Engineer: The target is a DUF86 domain-containing protein from an unclassified Demequina, possibly just one domain of it.

Target sequence: MSRSATERLGDALILIDTAIEYAARSALDDVTVDAISLRIASGIECLQKLPDAVRDAMFGDAWPDVWGMRNRIAHTSSTVQPDVVMATVTHDLPGIRSRIADELAERESAR

Starting nanobody, numbered sequentially like the target: DVQLVESGGGLVQPGGSLRLSCAASESISRFNDMAWYRQGPGEQRELVAVILFDGIAIYADSVKGRFTISRDNAKNMVYLLMSNLRPEDTAVYYCNRFRGDPWGQGTQVTVSS

Analyst: The structures and binding effects here all come from computation, not measurement.

Engineer: What happens to affinity when Phe31Asn is introduced into the binder?

Analyst: Predicted affinity falls sharply. In the starting design, our baseline, this CDR1 ring lies against the target's Asp11, Ile14 and Leu15, while its backbone hydrogen-bonds to Arg39. With asparagine, no reliable complex emerges. A small polar side chain probably cannot cover that largely hydrophobic patch.

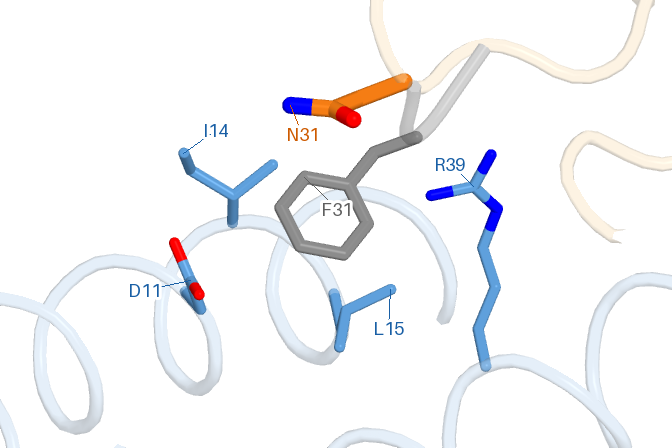
Phe31Asn overlaid on the earlier pose near Asp11, Ile14, Leu15 and Arg39, with the old side chain gray, the new one orange and target residues blue. Here and below, any dashes link polar atoms that lie close in one sampled model; the text follows the consensus of the predictions, so the two can differ.

Engineer: Would Phe53Thr strengthen the binder's grip?

Analyst: No, the modelled grip is much weaker. Phe53 in CDR2 rests against the target's Leu15, Leu38 and Arg39. Threonine offers far less nonpolar surface, which may be why the variant has no dependable placement.

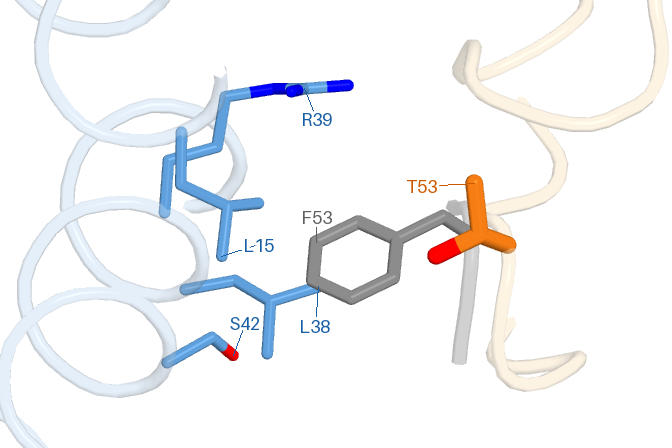
Phe53Thr overlaid on the earlier pose, with target Leu15, Leu38, Arg39 and Ser42.

Engineer: What do Leu52Pro and Arg99Ser together do to the strength of the complex?

Analyst: They are predicted to weaken it greatly, leaving the pose uncertain. In the baseline, CDR2's Leu52 meets the target's Ala35 and Leu38, and CDR3's Arg99 meets its Tyr22 and Arg25. Proline could distort the backbone and serine has little reach, but their effects cannot be separated.

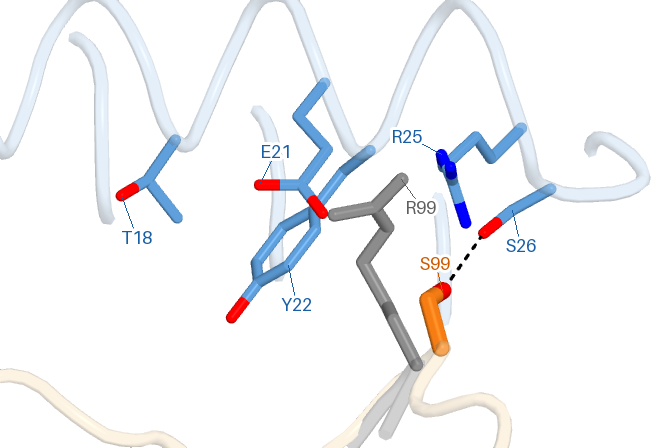
Arg99Ser with target Glu21, Tyr22, Arg25 and Ser26.

Engineer: How does affinity respond to Phe31Val?

Analyst: Computed affinity drops steeply, again without a trustworthy pose. Valine is hydrophobic but short, so greasiness alone seems insufficient. Spanning the target's Asp11, Ile14 and Leu15 probably takes something as broad as a ring.

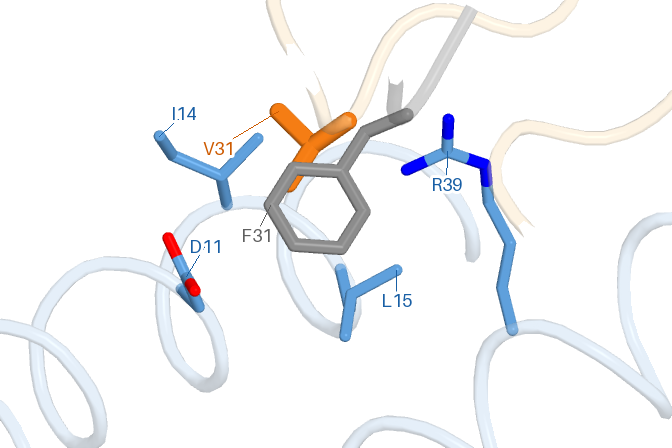
Phe31Val with target Asp11, Ile14, Leu15 and Arg39.

Engineer: Would Asp33Gln tighten the hold?

Analyst: No, the predicted hold loosens greatly, and the binder cannot be placed reliably. Asp33 in CDR1 forms a hydrogen bond with the target's Tyr22 and a salt bridge with its Arg39. Glutamine can hydrogen-bond, but it is longer and neutral, so losing the charge pair is a likely cause.

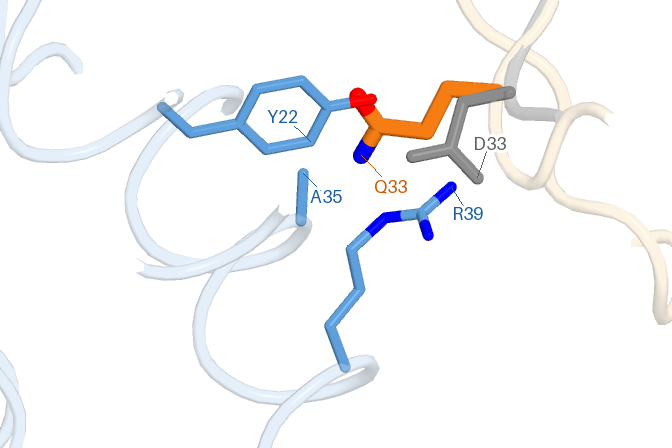
Asp33Gln overlaid on the earlier pose, with target Tyr22, Ala35 and Arg39.

Engineer: What does Leu52Glu do to the complex?

Analyst: It weakens the modelled complex severely, with no credible pose left. Glutamate would put a charge where leucine covers the target's nonpolar Ala35 and Leu38. Stripping water from a carboxylate there is presumably costly.

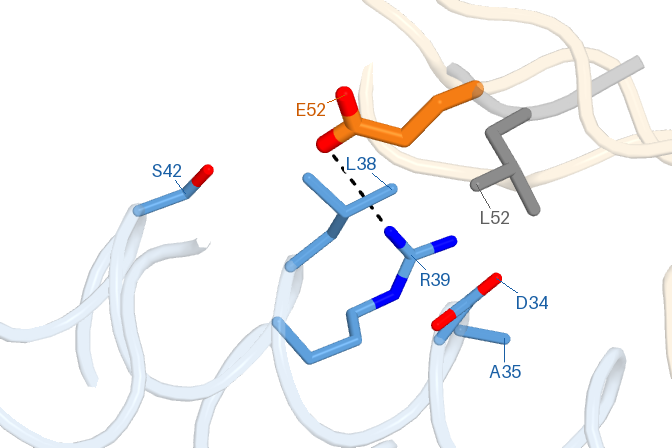
Leu52Glu with target Asp34, Ala35, Leu38 and Arg39.

Engineer: What happens to affinity with Phe53Leu?

Analyst: It is expected to fall a long way, and the pose becomes uncertain. Leucine keeps the hydrophobic character but lacks the flat ring, which may fit better among the target's Leu15, Leu38 and Arg39. The starting design is still the baseline.

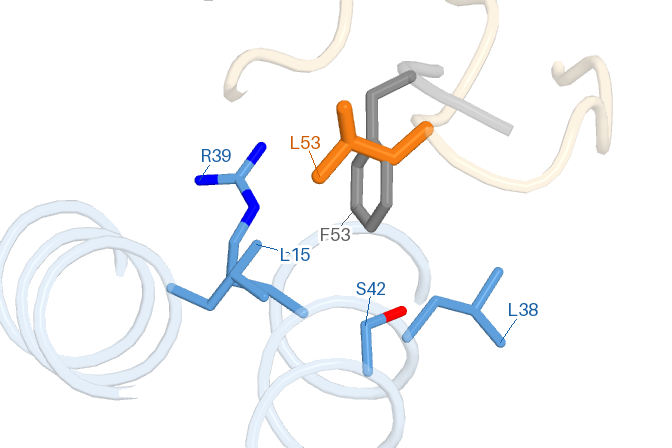
Phe53Leu with target Leu15, Leu38, Arg39 and Ser42.

Engineer: Would Arg99Ile strengthen the grip?

Analyst: Yes, it strengthens predicted binding. The binder's arginine touches the target's Tyr22 and Arg25, but brings two positive charges close together. Isoleucine keeps both contacts and adds the target's Ser26, although a backbone hydrogen bond to Arg25 goes. The binder's Asp33 also settles against Tyr22. Relief of repulsion plausibly explains the gain, and Arg99Ile joins the baseline.

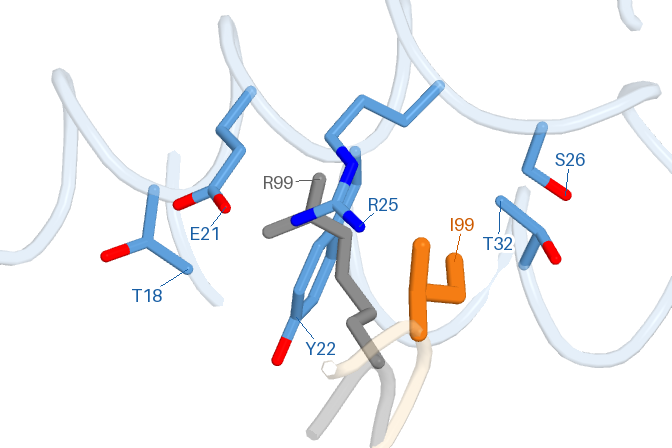
Arg99Ile with target Tyr22, Arg25, Ser26 and Thr32.

Engineer: What do Asn32Arg and Phe98Tyr do to the strength of the complex?

Analyst: Together they strengthen it in the prediction. Asn32 in CDR1 only grazes the target's Arg39, whereas arginine forms a salt bridge with its Glu21 and both leans on and hydrogen-bonds to its Tyr22, despite approaching its positive Arg25. In CDR3, Tyr98 keeps the old ring's contacts with target Tyr22 and Val31, gives up Ala35, and hydrogen-bonds to Thr32. Either mutation could supply the gain, and both enter the baseline.

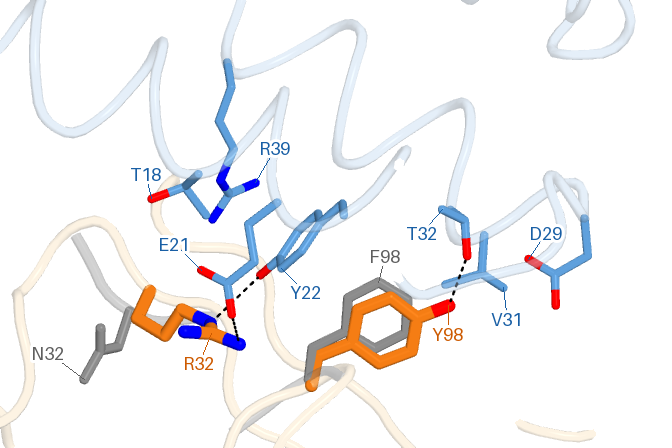
Phe98Tyr and Asn32Arg with target Glu21, Tyr22, Val31, Thr32 and Arg39.

Engineer: Where does affinity go with Leu52Tyr?

Analyst: Far down, by the prediction. Like leucine, tyrosine touches the target's Ala35 and Leu38, and it adds a hydrogen bond to the backbone of its Val31. However, the binder's Arg32 loses its hold on target Tyr22. The bulkier ring may shift how the whole binder sits.

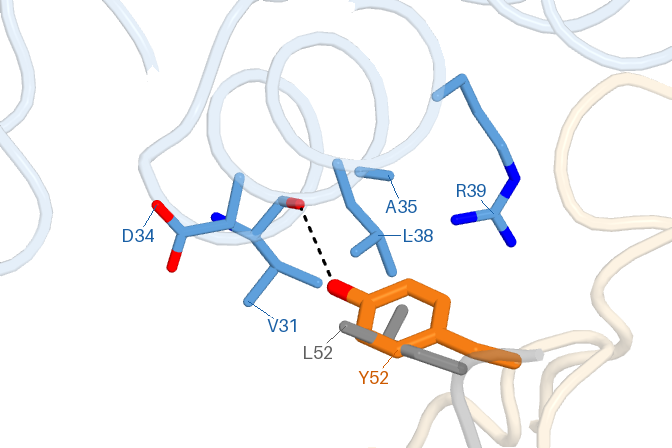
Leu52Tyr with target Val31, Ala35, Leu38 and Arg39.

Engineer: Would Gly100Gln make the binder hold more firmly?

Analyst: No, computed binding is far weaker. Either residue at this CDR3 position merely brushes the target's Arg25. Yet the baseline's salt bridge from binder Asp101 to that arginine disappears, as does the hydrogen bond from binder Arg32 to target Tyr22. Glycine may permit a loop shape that glutamine disfavors.

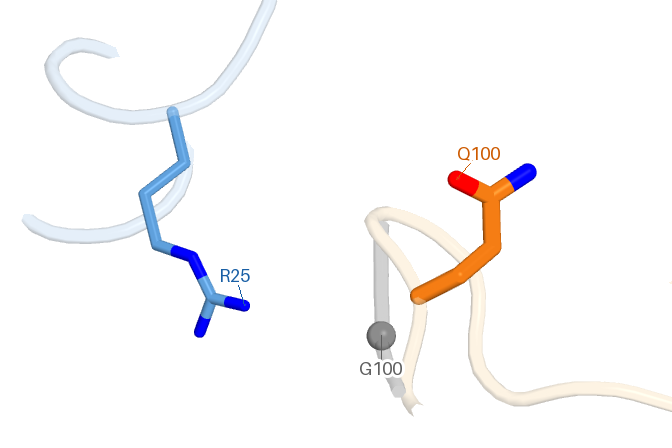
Gly100Gln with target Arg25.

Engineer: What does Ser29Thr do to the complex?

Analyst: It is predicted to weaken it. This CDR1 serine makes only glancing contact with the target's Ile14, and threonine makes no lasting contact. The binder's Arg32 also lets go of target Tyr22. The extra methyl might nudge the loop, though the local contacts explain little.

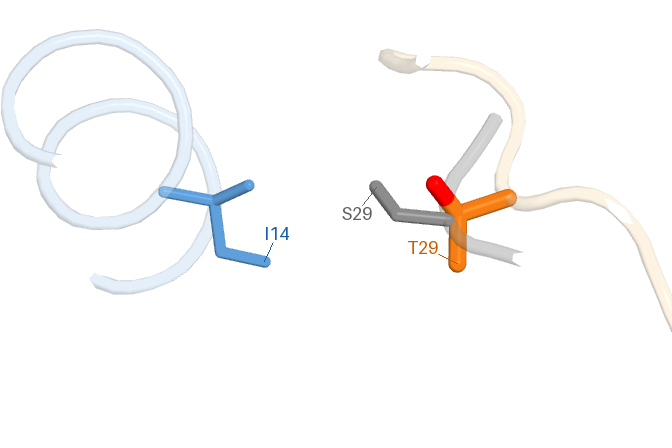
Ser29Thr with target Ile14.

Engineer: What happens to affinity when Arg30Ser goes in?

Analyst: Modelled affinity falls heavily. Arg30 in CDR1 forms a salt bridge with the target's Asp11, while also lying near its positive Arg3. Serine engages neither, and the binder's Arg32 and Ile99 lose close contact with target Tyr22 and Ser26, respectively. The bridge appears to be worth more than the repulsion costs.

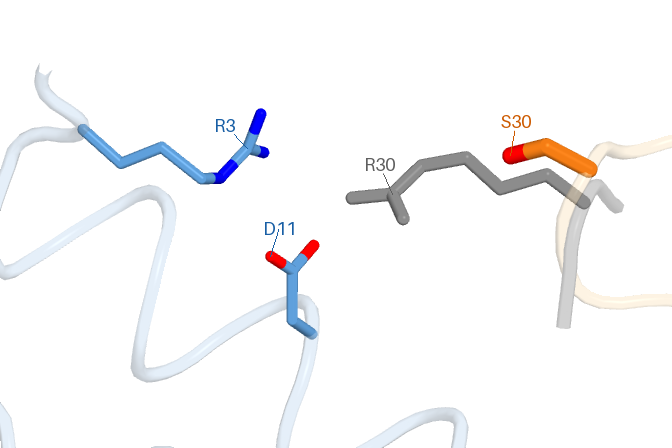
Arg30Ser with target Arg3 and Asp11.

Engineer: Would Ile58Lys with Arg97Thr strengthen the grip?

Analyst: No, the predicted grip weakens. Lys58 in CDR2 keeps isoleucine's contact with the target's Val31 and gains a salt bridge to its Asp34. Position 97 in CDR3 has no steady target contact before or after. Meanwhile, binder Arg32 parts from target Tyr22. Either mutation could be responsible, so a new salt bridge is no guarantee of a better variant.

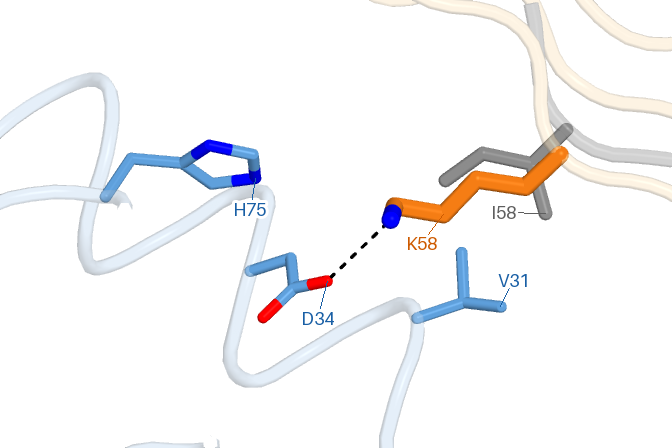
Ile58Lys with target Val31, Asp34 and His75.

Engineer: What does pairing Phe53Leu with Ile99Phe do to the complex?

Analyst: It weakens the computed complex. This time Leu53 does find a place, touching the same target residues as the ring. Phe99 keeps target Tyr22 and Arg25, trades Ser26 for Thr32, and makes a backbone hydrogen bond to Arg25. Elsewhere, binder Ile56 and Ile58 gain contacts, but Asp54 leaves target Leu38, Arg32 loses its hydrogen bond and Asp101 its salt bridge. The earlier result makes Leu53 a suspect, but Phe99's own effect is unknown.

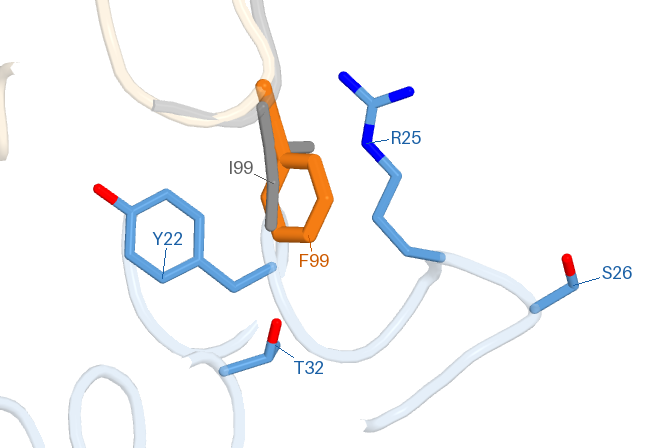
Ile99Phe with target Tyr22, Arg25, Ser26 and Thr32.

Engineer: How does affinity change with Asp54Trp?

Analyst: Predicted affinity plunges, and no convincing arrangement remains. Asp54 in CDR2 sits against the target's Leu38. A hydrophobic ring might seem a natural partner for leucine, but tryptophan may be too large here or may disturb the loop's turn.

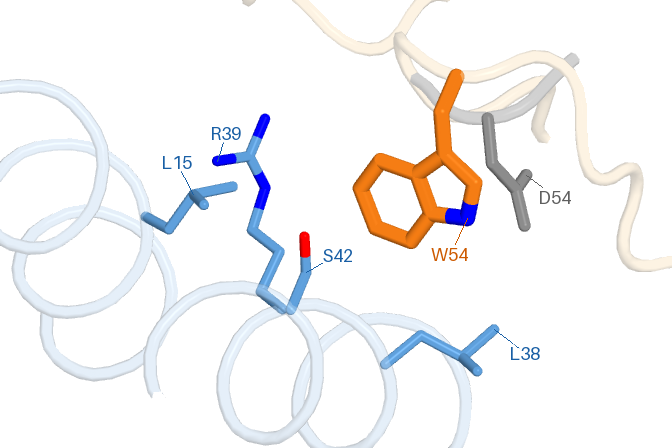
Asp54Trp with target Leu15, Leu38, Arg39 and Ser42.

Engineer: Would Phe31Tyr strengthen binding?

Analyst: No, it is expected to weaken it. Tyrosine preserves phenylalanine's contacts and adds a hydrogen bond to the target's Asp11, but neighboring binder Arg32 comes away from target Tyr22. Accommodating the hydroxyl may displace CDR1 enough to outweigh the new bond.

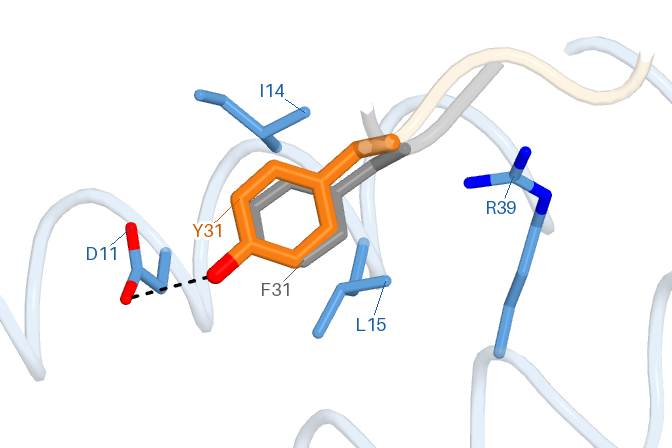
Phe31Tyr with target Asp11, Ile14, Leu15 and Arg39.

Engineer: What do Phe31Tyr and Phe53Trp together do to the complex?

Analyst: They weaken it greatly in the prediction. Tyr31 makes the same contacts as it does alone. Trp53 keeps the target's Leu15 and Arg39 but exchanges Leu38 for Ser42, and binder Arg32 no longer rests against target Tyr22. The drop exceeds that for Phe31Tyr alone, suggesting that tryptophan adds its own penalty, perhaps by leaving Leu38.

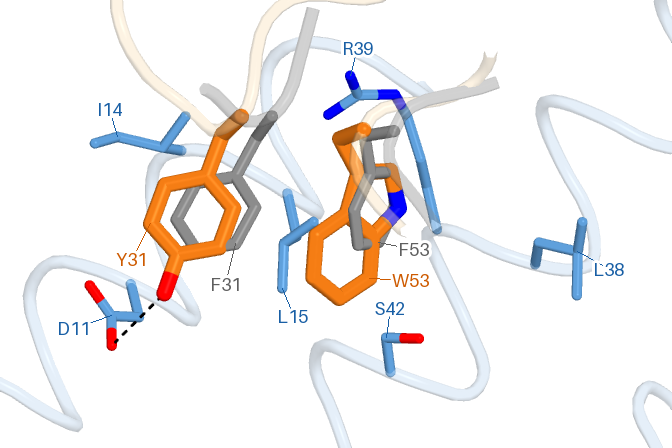
Phe31Tyr and Phe53Trp with target Asp11, Leu15, Leu38, Arg39 and Ser42.

Engineer: Which design comes out best overall?

Analyst: The baseline carrying Asn32Arg, Phe98Tyr and Arg99Ile. It is predicted to bind far better than the starting design, with moderate confidence in its interface.

Final sequence: DVQLVESGGGLVQPGGSLRLSCAASESISRFRDMAWYRQGPGEQRELVAVILFDGIAIYADSVKGRFTISRDNAKNMVYLLMSNLRPEDTAVYYCNRYIGDPWGQGTQVTVSS

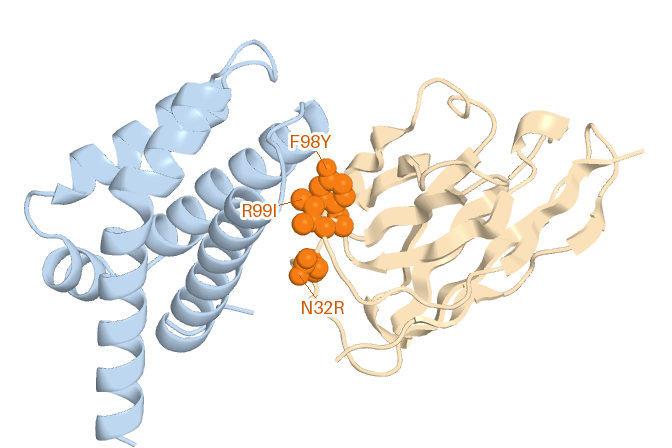
The whole final complex, with the target pale blue, the binder pale orange and the side chains that differ from the start as orange spheres.

Engineer: What does this target want from a binder?

Analyst: The predictions favor a closely fitted hydrophobic core against its helices. That means phenylalanine at binder positions 31 and 53, covering target Ile14, Leu15 and Leu38, and leucine at 52 against Ala35 and Leu38. Around that core they favor complementary charges: binder Arg30 with target Asp11, Asp33 with Arg39, and Asp101 with Arg25. Near target Tyr22 they favor nonpolar isoleucine over arginine at binder position 99, plus Arg32 and Tyr98 as a pair, reaching target Glu21 and Thr32.

They argue against shrinking or enlarging the core side chains, putting a charge at 52, adding bulk at 54, or disturbing binder Ser29 and Gly100. An added hydrogen bond or salt bridge needs judging across the whole interface, since several variants that gain one also loosen binder Arg32 from target Tyr22 and are predicted to bind less well.